# Minibinder design against biliverdin-producing heme oxygenase

The target was biliverdin-producing heme oxygenase from Pseudomonadota.

Target sequence: MTERSMHSADNSVASVVRQLLRDETHAEHVRLNQHPLLRGITRSDYSMAMYRLVLVAYHHFYRVVESAIDRSLSSLTISFSYEPRRKLQWIAEDLEKLGIDPQDSHFFTASPLASLPVLNVGQLVGLLYTVEGSSLGGQVISRHLATHHGLTPANGARFFYGYGERIPEFWREFERFMDTTLIDDEAISCATDSAKKTFAMMESILDGCHAQQAN

Starting binder sequence: MSILKEFIKKGKDPSTSDADLVKFYLDNADEILKQLAEKNGISVEELKKKKGDQEILDDIYDYD

This is the structural model for those sequences.
């Protein structure tokens, strides 16, 4: 048994760290969900033009974010497997099915070359918290896309379907990683700050896509 | 305990996994919305115009 597998998942005490991170970033999460391109995504009158822009925004976001995760994982000594969590290809497949090139300037007007410093494990966990939290919200969105718009993983909604039935497995694994990694106040502070910056970057990318819609 | 009260209790309980909360909501959404609409004195249709599922989940910590 390795040392990583011997640090057991804590019970209710371990969930205190997750709850603290959620409480400290709640305002940023709410602000992102209120973005004009996102706030109506579960409604039956949500436009497919907006949906396409959201996918373009997530493609730009995950291109940056997954590159940052790769660099961080190559330089840090941690036990966390990101490979089964990759989302960029799912988004690319959706965009292809919808006939959209995410590099087309008609869909995006700002450079998302945000600096996401992921130099320590706290910053990595904060970035990942935003990524993995969006997968939970994606379950809700996926249900409504199927119900209201006939969008399924087969025809343009693979990204929001995400892990599907494996959501609880992937979320519990990530919660254990957070609990065993964020062991002091400095790590928690770094994670909080990194999560806020990651939310802000997604908002900025959405703003770039929304600017095309303003006309 | 009503389904709405159980939903609120789960949302405020730090030992409840976020994934379990989302699953509970999705499995019980029709009844949660019905009870929430009743609590607010409005129809389910009117409630849905005011709040999407994401806002209901985001606001869970604010419910009484």
């Amino acid at each position: 048994m390795t040392e990583r597998s011997m640090h057991s998942a804590d019970n209710s005490v371990a969930s205190v760290v997750r709850q603290l991170l959620r409480d400290e970033t709640h305002a940023e999460h709410v602000r992102l969900n209120q973005h004009p391109l996102l706030r109506g995504i579960t409604r039956s009158d949500y436009s497919m033009a907006m949906y396409r822009l959201v996918l373009v925004a997530y493609h730009h976001f995950y291109r940056v974010v997954e590159s940052a995760i790769d660099r961080s994982l190559s330089s840090l000594t941690i036990s966390f497997s990101y490979e089964p969590r990759r989302k960029l290809q799912w988004i690319a497949e959706d965009l292809e099915k919808l006939g959209i090139d995410p590099q087309d300037s008609h869909f995006f007007t700002a450079s998302p070359l945000a600096s996401l410093p992921v130099l320590n494990v706290g910053q990595l966990v904060g970035l990942l918290y935003t990524v993995e939290g969006s997968s939970l919200g994606g379950q809700v969105i996926s249900r409504h896309l199927a119900t209201h718009h006939g969008l399924t993983p087969a025809n343009g909604a693979r990204f929001f379907y995400g892990y599907g039935e494996r959501i609880p497995e992937f979320w519990r694994e990530f919660e254990r990683f957070m609990d065993t990694t964020l062991i002091d106040d400095e790590a928690i502070s770094c994670a909080t700050d990194s999560a806020k910056k990651t939310f802000a970057m997604m908002e900025s990318i959405l703003d770039g896509c929304h600017a095309q819609q303003a006309n | 305990m009503s389904i709405l009260k159980e939903f609120i209790k789960k949302g405020k309980d730090p030992s409840t996994s976020d994934a379990d909360l989302v699953k509970f909501y999705l499995d019980n959404a029709d009844e949660i919305l019905k009870q929430l609409a009743e609590k607010n004195g409005i129809s389910v249709e009117e409630l849905k115009k005011k709040k999407g599922d994401q806002e209901i989940l985001d606001d869970i910590y604010d419910y009484d």

All structures and mutation effects were predicted by computation, not measured in experiments.

## 1. D53R

Asp53, in the binder's fourth helix, lay against the target's Val140 and His144 and hydrogen-bonded to the histidine. With arginine there, the mutant ranked worse than the start, which remained the working design. No reliable binding mode emerged. A long, positive side chain may have been hard to accommodate near the target's Arg43 and Arg143.

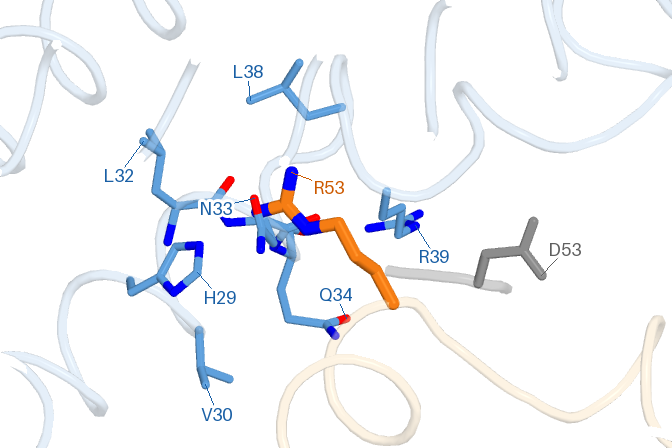
D53R overlaid on the earlier pose near target Asn33, Gln34 and Arg39, with the old side chain gray, the new one orange and target residues blue. These views use one predicted model apiece and draw its polar contacts as dashes; the text counts only contacts that most of the models share.

## 2. S17T

The binder's loop residue Ser17 only grazed the target's Trp171 and Glu175. Changing it to threonine lowered the predicted affinity and left the binder's placement uncertain. Such faint contacts did not explain the loss, although a branched side chain might have disturbed the loop.

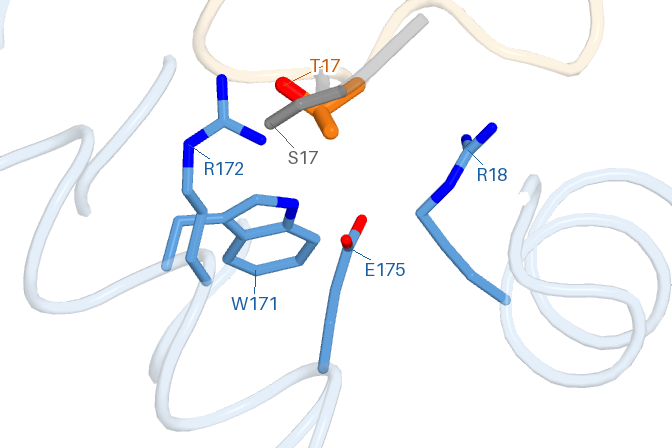
S17T with target Arg18, Trp171, Arg172 and Glu175.

## 3. T16I+L26G+E55D

Three binder residues changed together. The backbone of Thr16, in the loop, hydrogen-bonded to target Arg18, while Glu55, in helix 4, brushed target Gln34. Leu26, in helix 2, rested on the target's Gln139, Val140 and Arg143, with a backbone hydrogen bond to the last.

The combination was predicted to be damaging and gave no dependable pose. Glycine removes side-chain packing and tends to weaken helices, making L26G a plausible cause, but it was not tested alone.

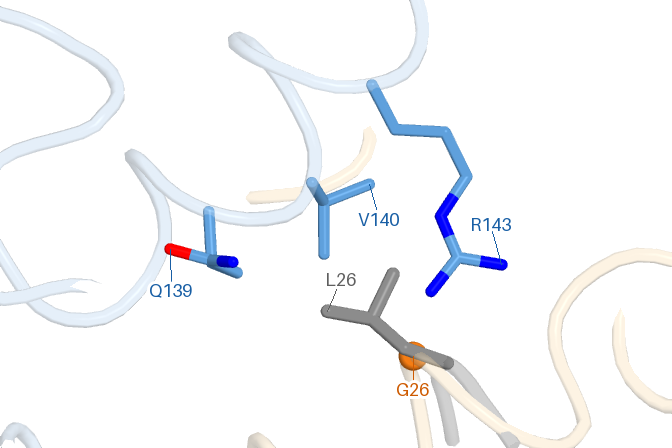
L26G with target Gln139, Val140 and Arg143.

## 4. V22A

Val22, in binder helix 2, made light contact with the target's Leu136, Gln139 and Val140. Shortening it to alanine made the design less likely to bind, by the model, and no clear docking arrangement remained. Valine may have helped cover this largely nonpolar patch or supported the binder's own fold.

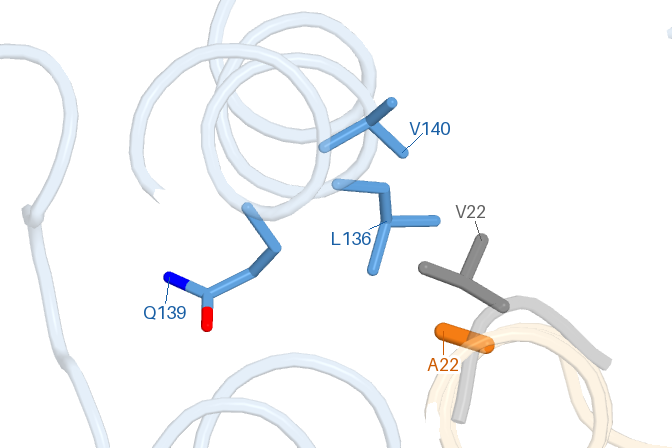
V22A superimposed on the earlier pose, beside target Leu136, Gln139 and Val140.

## 5. S17A+V22N+Y61D

This mutant altered the binder's lightly engaged Ser17 and Val22 along with Tyr61, a loop residue that lay against target Arg22 and hydrogen-bonded to it. It ranked worse than the working design and could not be placed with confidence. Putting polar asparagine near the target's Leu136 and Val140, or losing the tyrosine's packing, could have been costly, but the effects could not be separated.

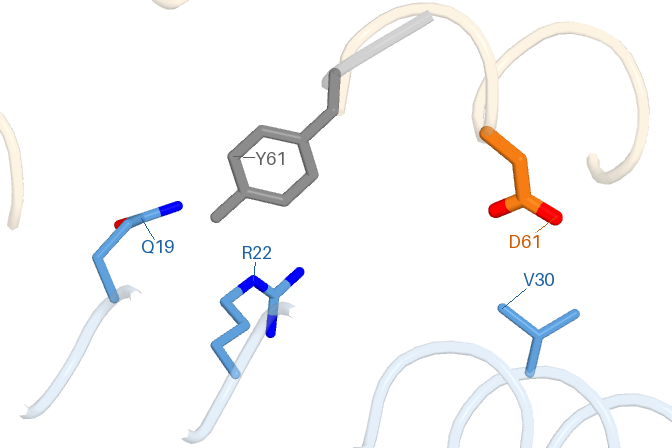
Y61D overlaid on the earlier pose, with target Gln19, Arg22 and Val30.

## 6. L26S

Serine replaced the binder's Leu26, which had covered target Gln139, Val140 and Arg143. Predicted affinity was lower, and the complex had no well-defined geometry. A small, polar side chain probably could not reproduce leucine's hydrophobic contact with the valine and the aliphatic parts of its neighbors.

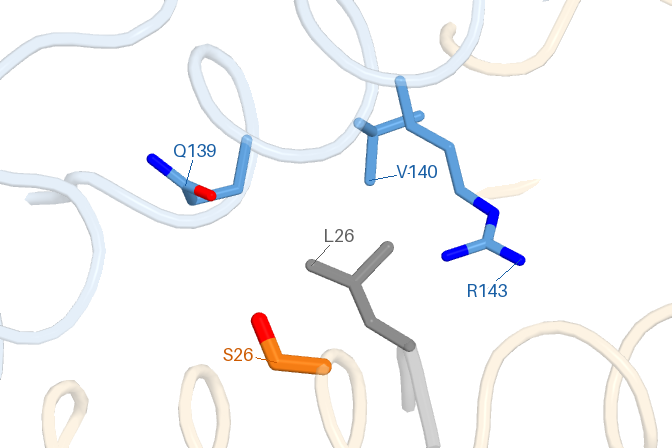
L26S beside target Gln139, Val140 and Arg143.

## 7. L26F

The same binder leucine, seated on target Gln139, Val140 and Arg143, became phenylalanine. The mutation was predicted to be damaging, with no trustworthy pose. Since a larger nonpolar residue and a small polar one both fell short, the site appeared to depend on leucine's shape as well as its hydrophobicity.

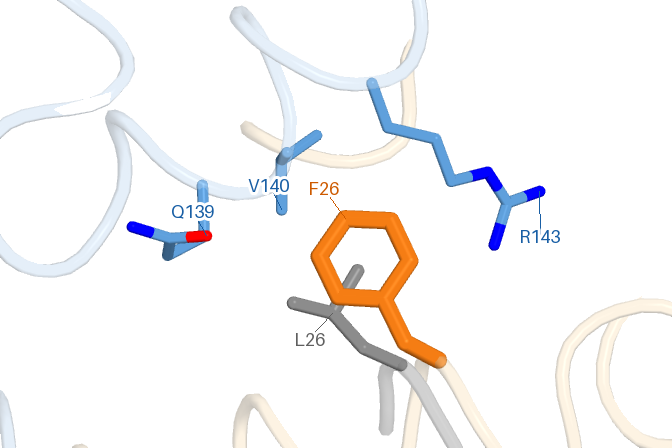
L26F beside target Gln139, Val140 and Arg143.

## 8. D20R

Asp20, in binder helix 2, was just within reach of target Arg172. Reversing its charge with arginine produced a mutant that ranked worse and had no settled position on the target. Repulsion between the two arginines was a possible reason. The starting sequence was still the working design.

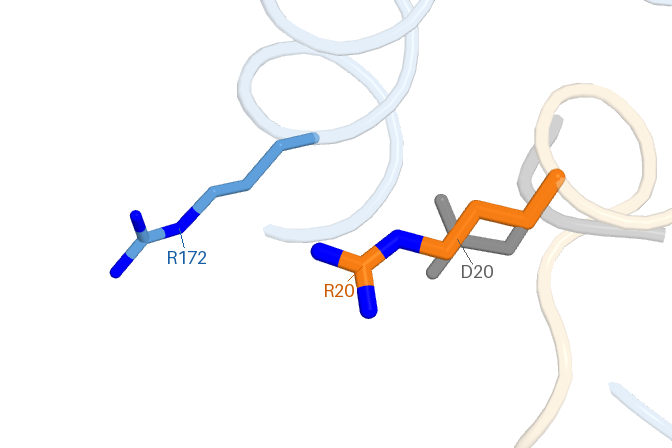
D20R with target Arg172.

## 9. A29R

Ala29, in binder helix 2, had no consistent partner on the target. Arginine was predicted to be tolerated there, ranking about the same, and was not kept.

The new side chain found no lasting contact either. Elsewhere, the binder gained packing on target Gln139 and backbone hydrogen bonds with target Thr42 and Arg43, but lost a hydrogen bond and a salt bridge to target Arg18. These changes may have offset one another.

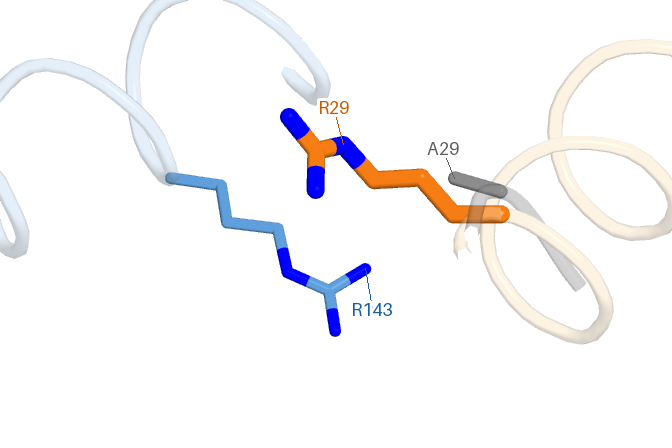
A29R with target Arg143.

## 10. Q54L

Gln54, in binder helix 4, skimmed the target's Asn33, Gly137 and Val140. With leucine in its place, the mutant ranked far better and became the working design.

Leu54 nestled against target Thr42, Gly137, Val140 and Ile141 and made a backbone hydrogen bond to Thr42. Nearby, binder Glu55 gained a salt bridge with target Arg43, and binder Asp53 traded its hydrogen bond to target His144 for a backbone bond to Thr42. Glycine leaves room on a helix surface, and here it lay beside valine and isoleucine. Leucine probably filled this hydrophobic hollow better than glutamine's polar amide could.

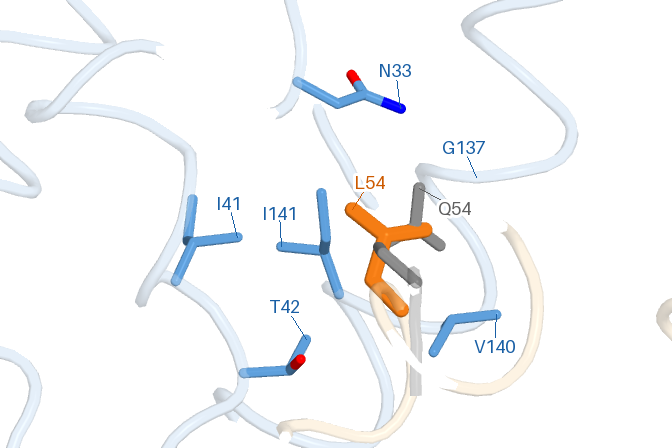
Q54L among target Asn33, Thr42, Gly137, Val140 and Ile141.

## 11. L54F

The binder's new Leu54, packed against target Thr42, Gly137, Val140 and Ile141, was enlarged to phenylalanine. Predicted affinity was lower, so leucine stayed.

The ring reached target Asn33 and still met Gly137, Val140 and Ile141, but the binder shifted, losing its backbone hydrogen bonds to target Thr42 and Arg43 and the salt bridge from its Glu55. The extra bulk likely prevented it from engaging the hollow and that target loop together.

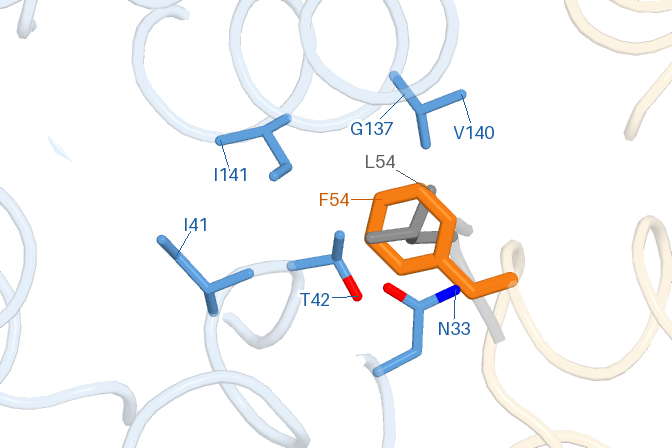
L54F among target Asn33, Thr42, Gly137, Val140 and Ile141.

## 12. D62N

Asp62, in the binder's C-terminal loop, made no persistent contact with the target. Its replacement by asparagine left predicted affinity about the same, and the working design was unchanged. Asn62 was equally unengaged, suggesting that the charge here mattered little.

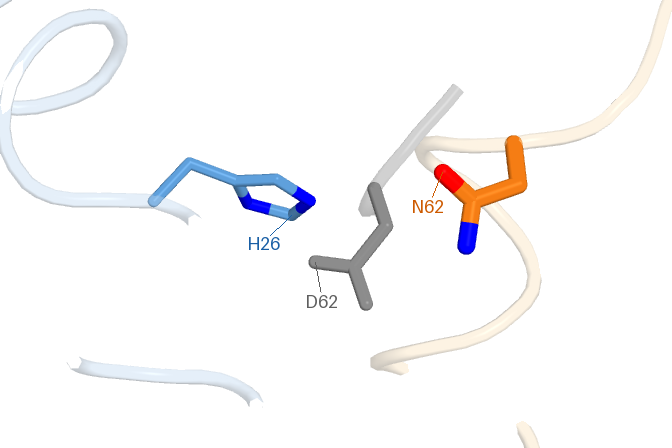
D62N near target His26, with the earlier binder overlaid on the new pose.

## 13. K49G

Glycine replaced Lys49, which sat in binder helix 3 and made only glancing contact with target Arg43. The mutation was predicted to be tolerated but brought no clear gain and was not carried forward.

Backbone hydrogen bonding to Arg43 moved from binder Lys50 to Lys48 and Gly49, while binder Leu54 lost touch with target Thr42. The lysine side chain seemed dispensable, perhaps because this stretch engaged the target through backbone bonds.

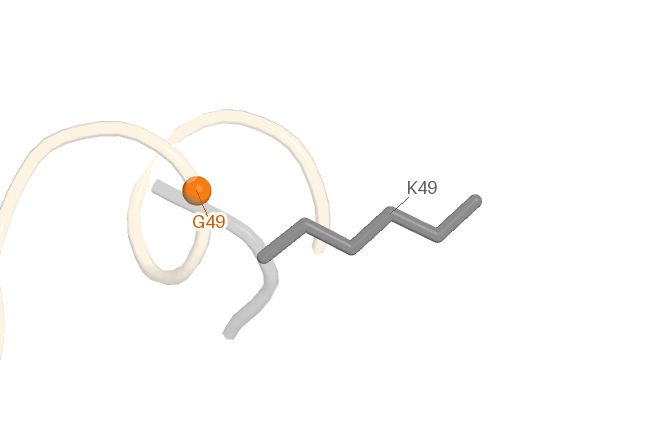
K49G, with no target residue close enough to be drawn.

## 14. E55R

Glu55, in binder helix 4, formed a salt bridge with target Arg43 in the working design. Switching it to arginine made the mutant far less likely to bind, by the model, and it was discarded. No convincing pose remained. The reversal probably turned attraction into repulsion near the target's Arg43 and Arg39.

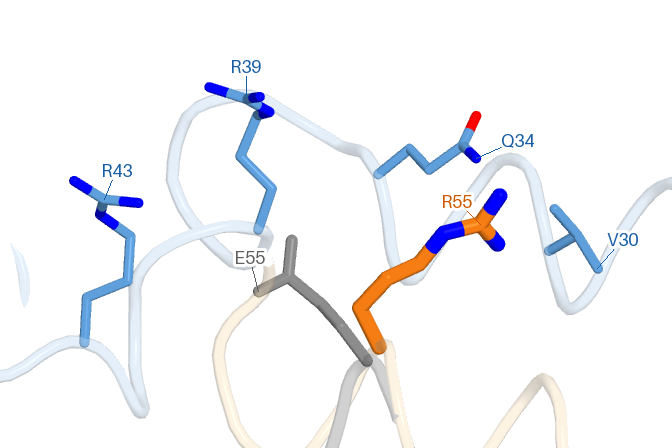
E55R with target Val30, Gln34, Arg39 and Arg43.

## 15. A29E

The binder's Ala29, still without a regular target contact, was changed to glutamate. This was predicted to be advantageous, and the mutation joined Q54L in the working design.

Glu29 formed a salt bridge with target Arg143 and a hydrogen bond to target His144. The binder also shifted, rearranging its hydrogen bonds around target Arg39, Thr42 and Arg43. Because arginine at position 29 had made little difference, the gain likely came from complementary charge more than from added length.

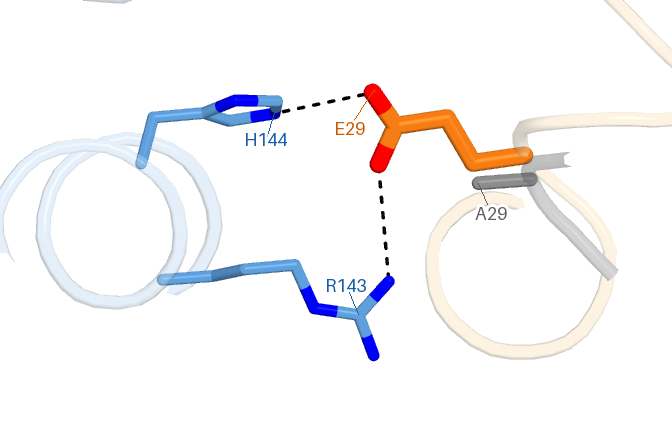
A29E with target Arg143 and His144.

## 16. D53P

By now, binder Asp53 hydrogen-bonded to the target's Thr42 and His144 and lay against both, as well as Val140. The proline mutant ranked better and became the working design.

Pro53 kept all three packing partners without those hydrogen bonds. The binder also lost backbone bonds to target Arg39 and Arg43 and packing on target Gln34, so the contacts alone did not explain the gain. Compact, rigid proline may have steadied this part of helix 4 while fitting a space that suited arginine poorly.

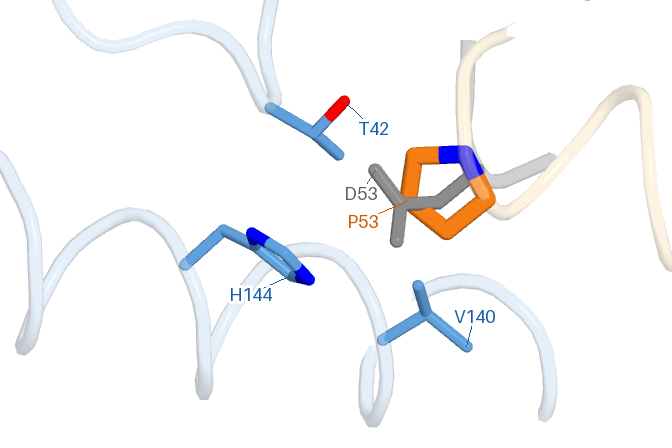
D53P with target Thr42, Val140 and His144.

## 17. D59N+Y61P+D62Y

These mutations clustered near the binder's C-terminus. Asp59 in helix 4 and Asp62 in the following loop had no stable target partners, while Tyr61 leaned on target Arg22 and hydrogen-bonded to it. Predicted affinity was higher, and all three entered the working design.

Asn59 hydrogen-bonded to target His26, and Pro61 kept the packing on Arg22 without the hydrogen bond. Tyr62 lay against His26 and hydrogen-bonded to target Asp23. A salt bridge between binder Asp18 and target Arg22 was lost. Broader contact with this target helix probably outweighed the losses, though no single mutation could be credited.

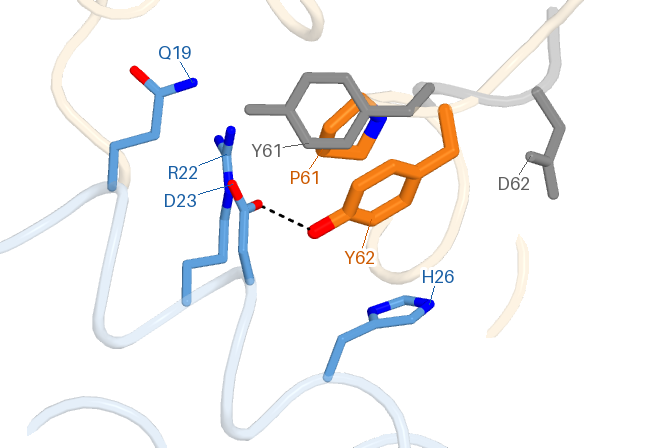
Y61P+D62Y with target Gln19, Arg22, Asp23 and His26.

## The final design and what the predictions favored

The best design carried A29E+D53P+Q54L+D59N+Y61P+D62Y. It ranked far better than the start, and its interface was predicted with confidence.

Final binder sequence: MSILKEFIKKGKDPSTSDADLVKFYLDNEDEILKQLAEKNGISVEELKKKKGPLEILDNIPYYD

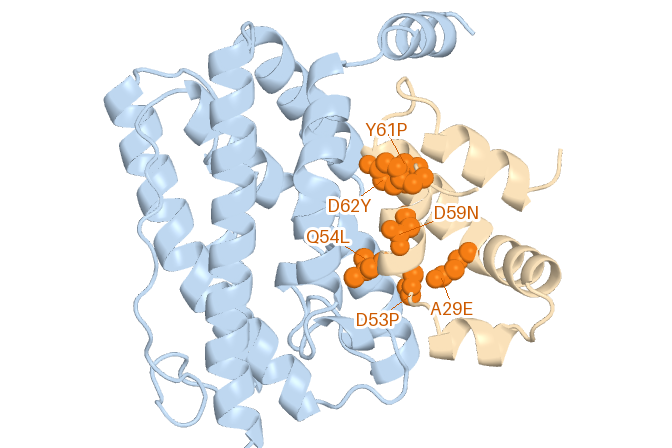
The final complex, with the target pale blue, the binder pale orange and side chains that differ from the start as orange spheres.

The predictions favored well-fitted aliphatic side chains around the target's Val140. Binder Leu54, the largest gain, occupied the surface formed with target Gly137 and Ile141, while binder Leu26 covered the side toward target Gln139 and Arg143. Nearby on the binder, proline was preferred at position 53, and valine over alanine at 22.

Acidic residues suited the basic surroundings. Binder Glu29 was favored beside target Arg143 and His144, although only its histidine bond persisted in the final model. At binder position 55, glutamate was strongly preferred to arginine, even though its salt bridge was not among the final contacts.

Two further patches completed the modelled interface. The binder's Pro14, Thr16, Asp18 and Ala19 held the region of target Arg18 and Trp171 through backbone bonds, a salt bridge and packing, though none was mutated alone. At the other end, binder Asp58 hydrogen-bonded to target His26 and Asn33, and the binder's polar Asn59, compact Pro61 and aromatic Tyr62 were favored as a set against target Arg22, Asp23 and His26.

The predictions argued against arginine at binder positions 20, 53 and especially 55, threonine at 17, smaller side chains at 22 or 26, and phenylalanine in place of either interface leucine.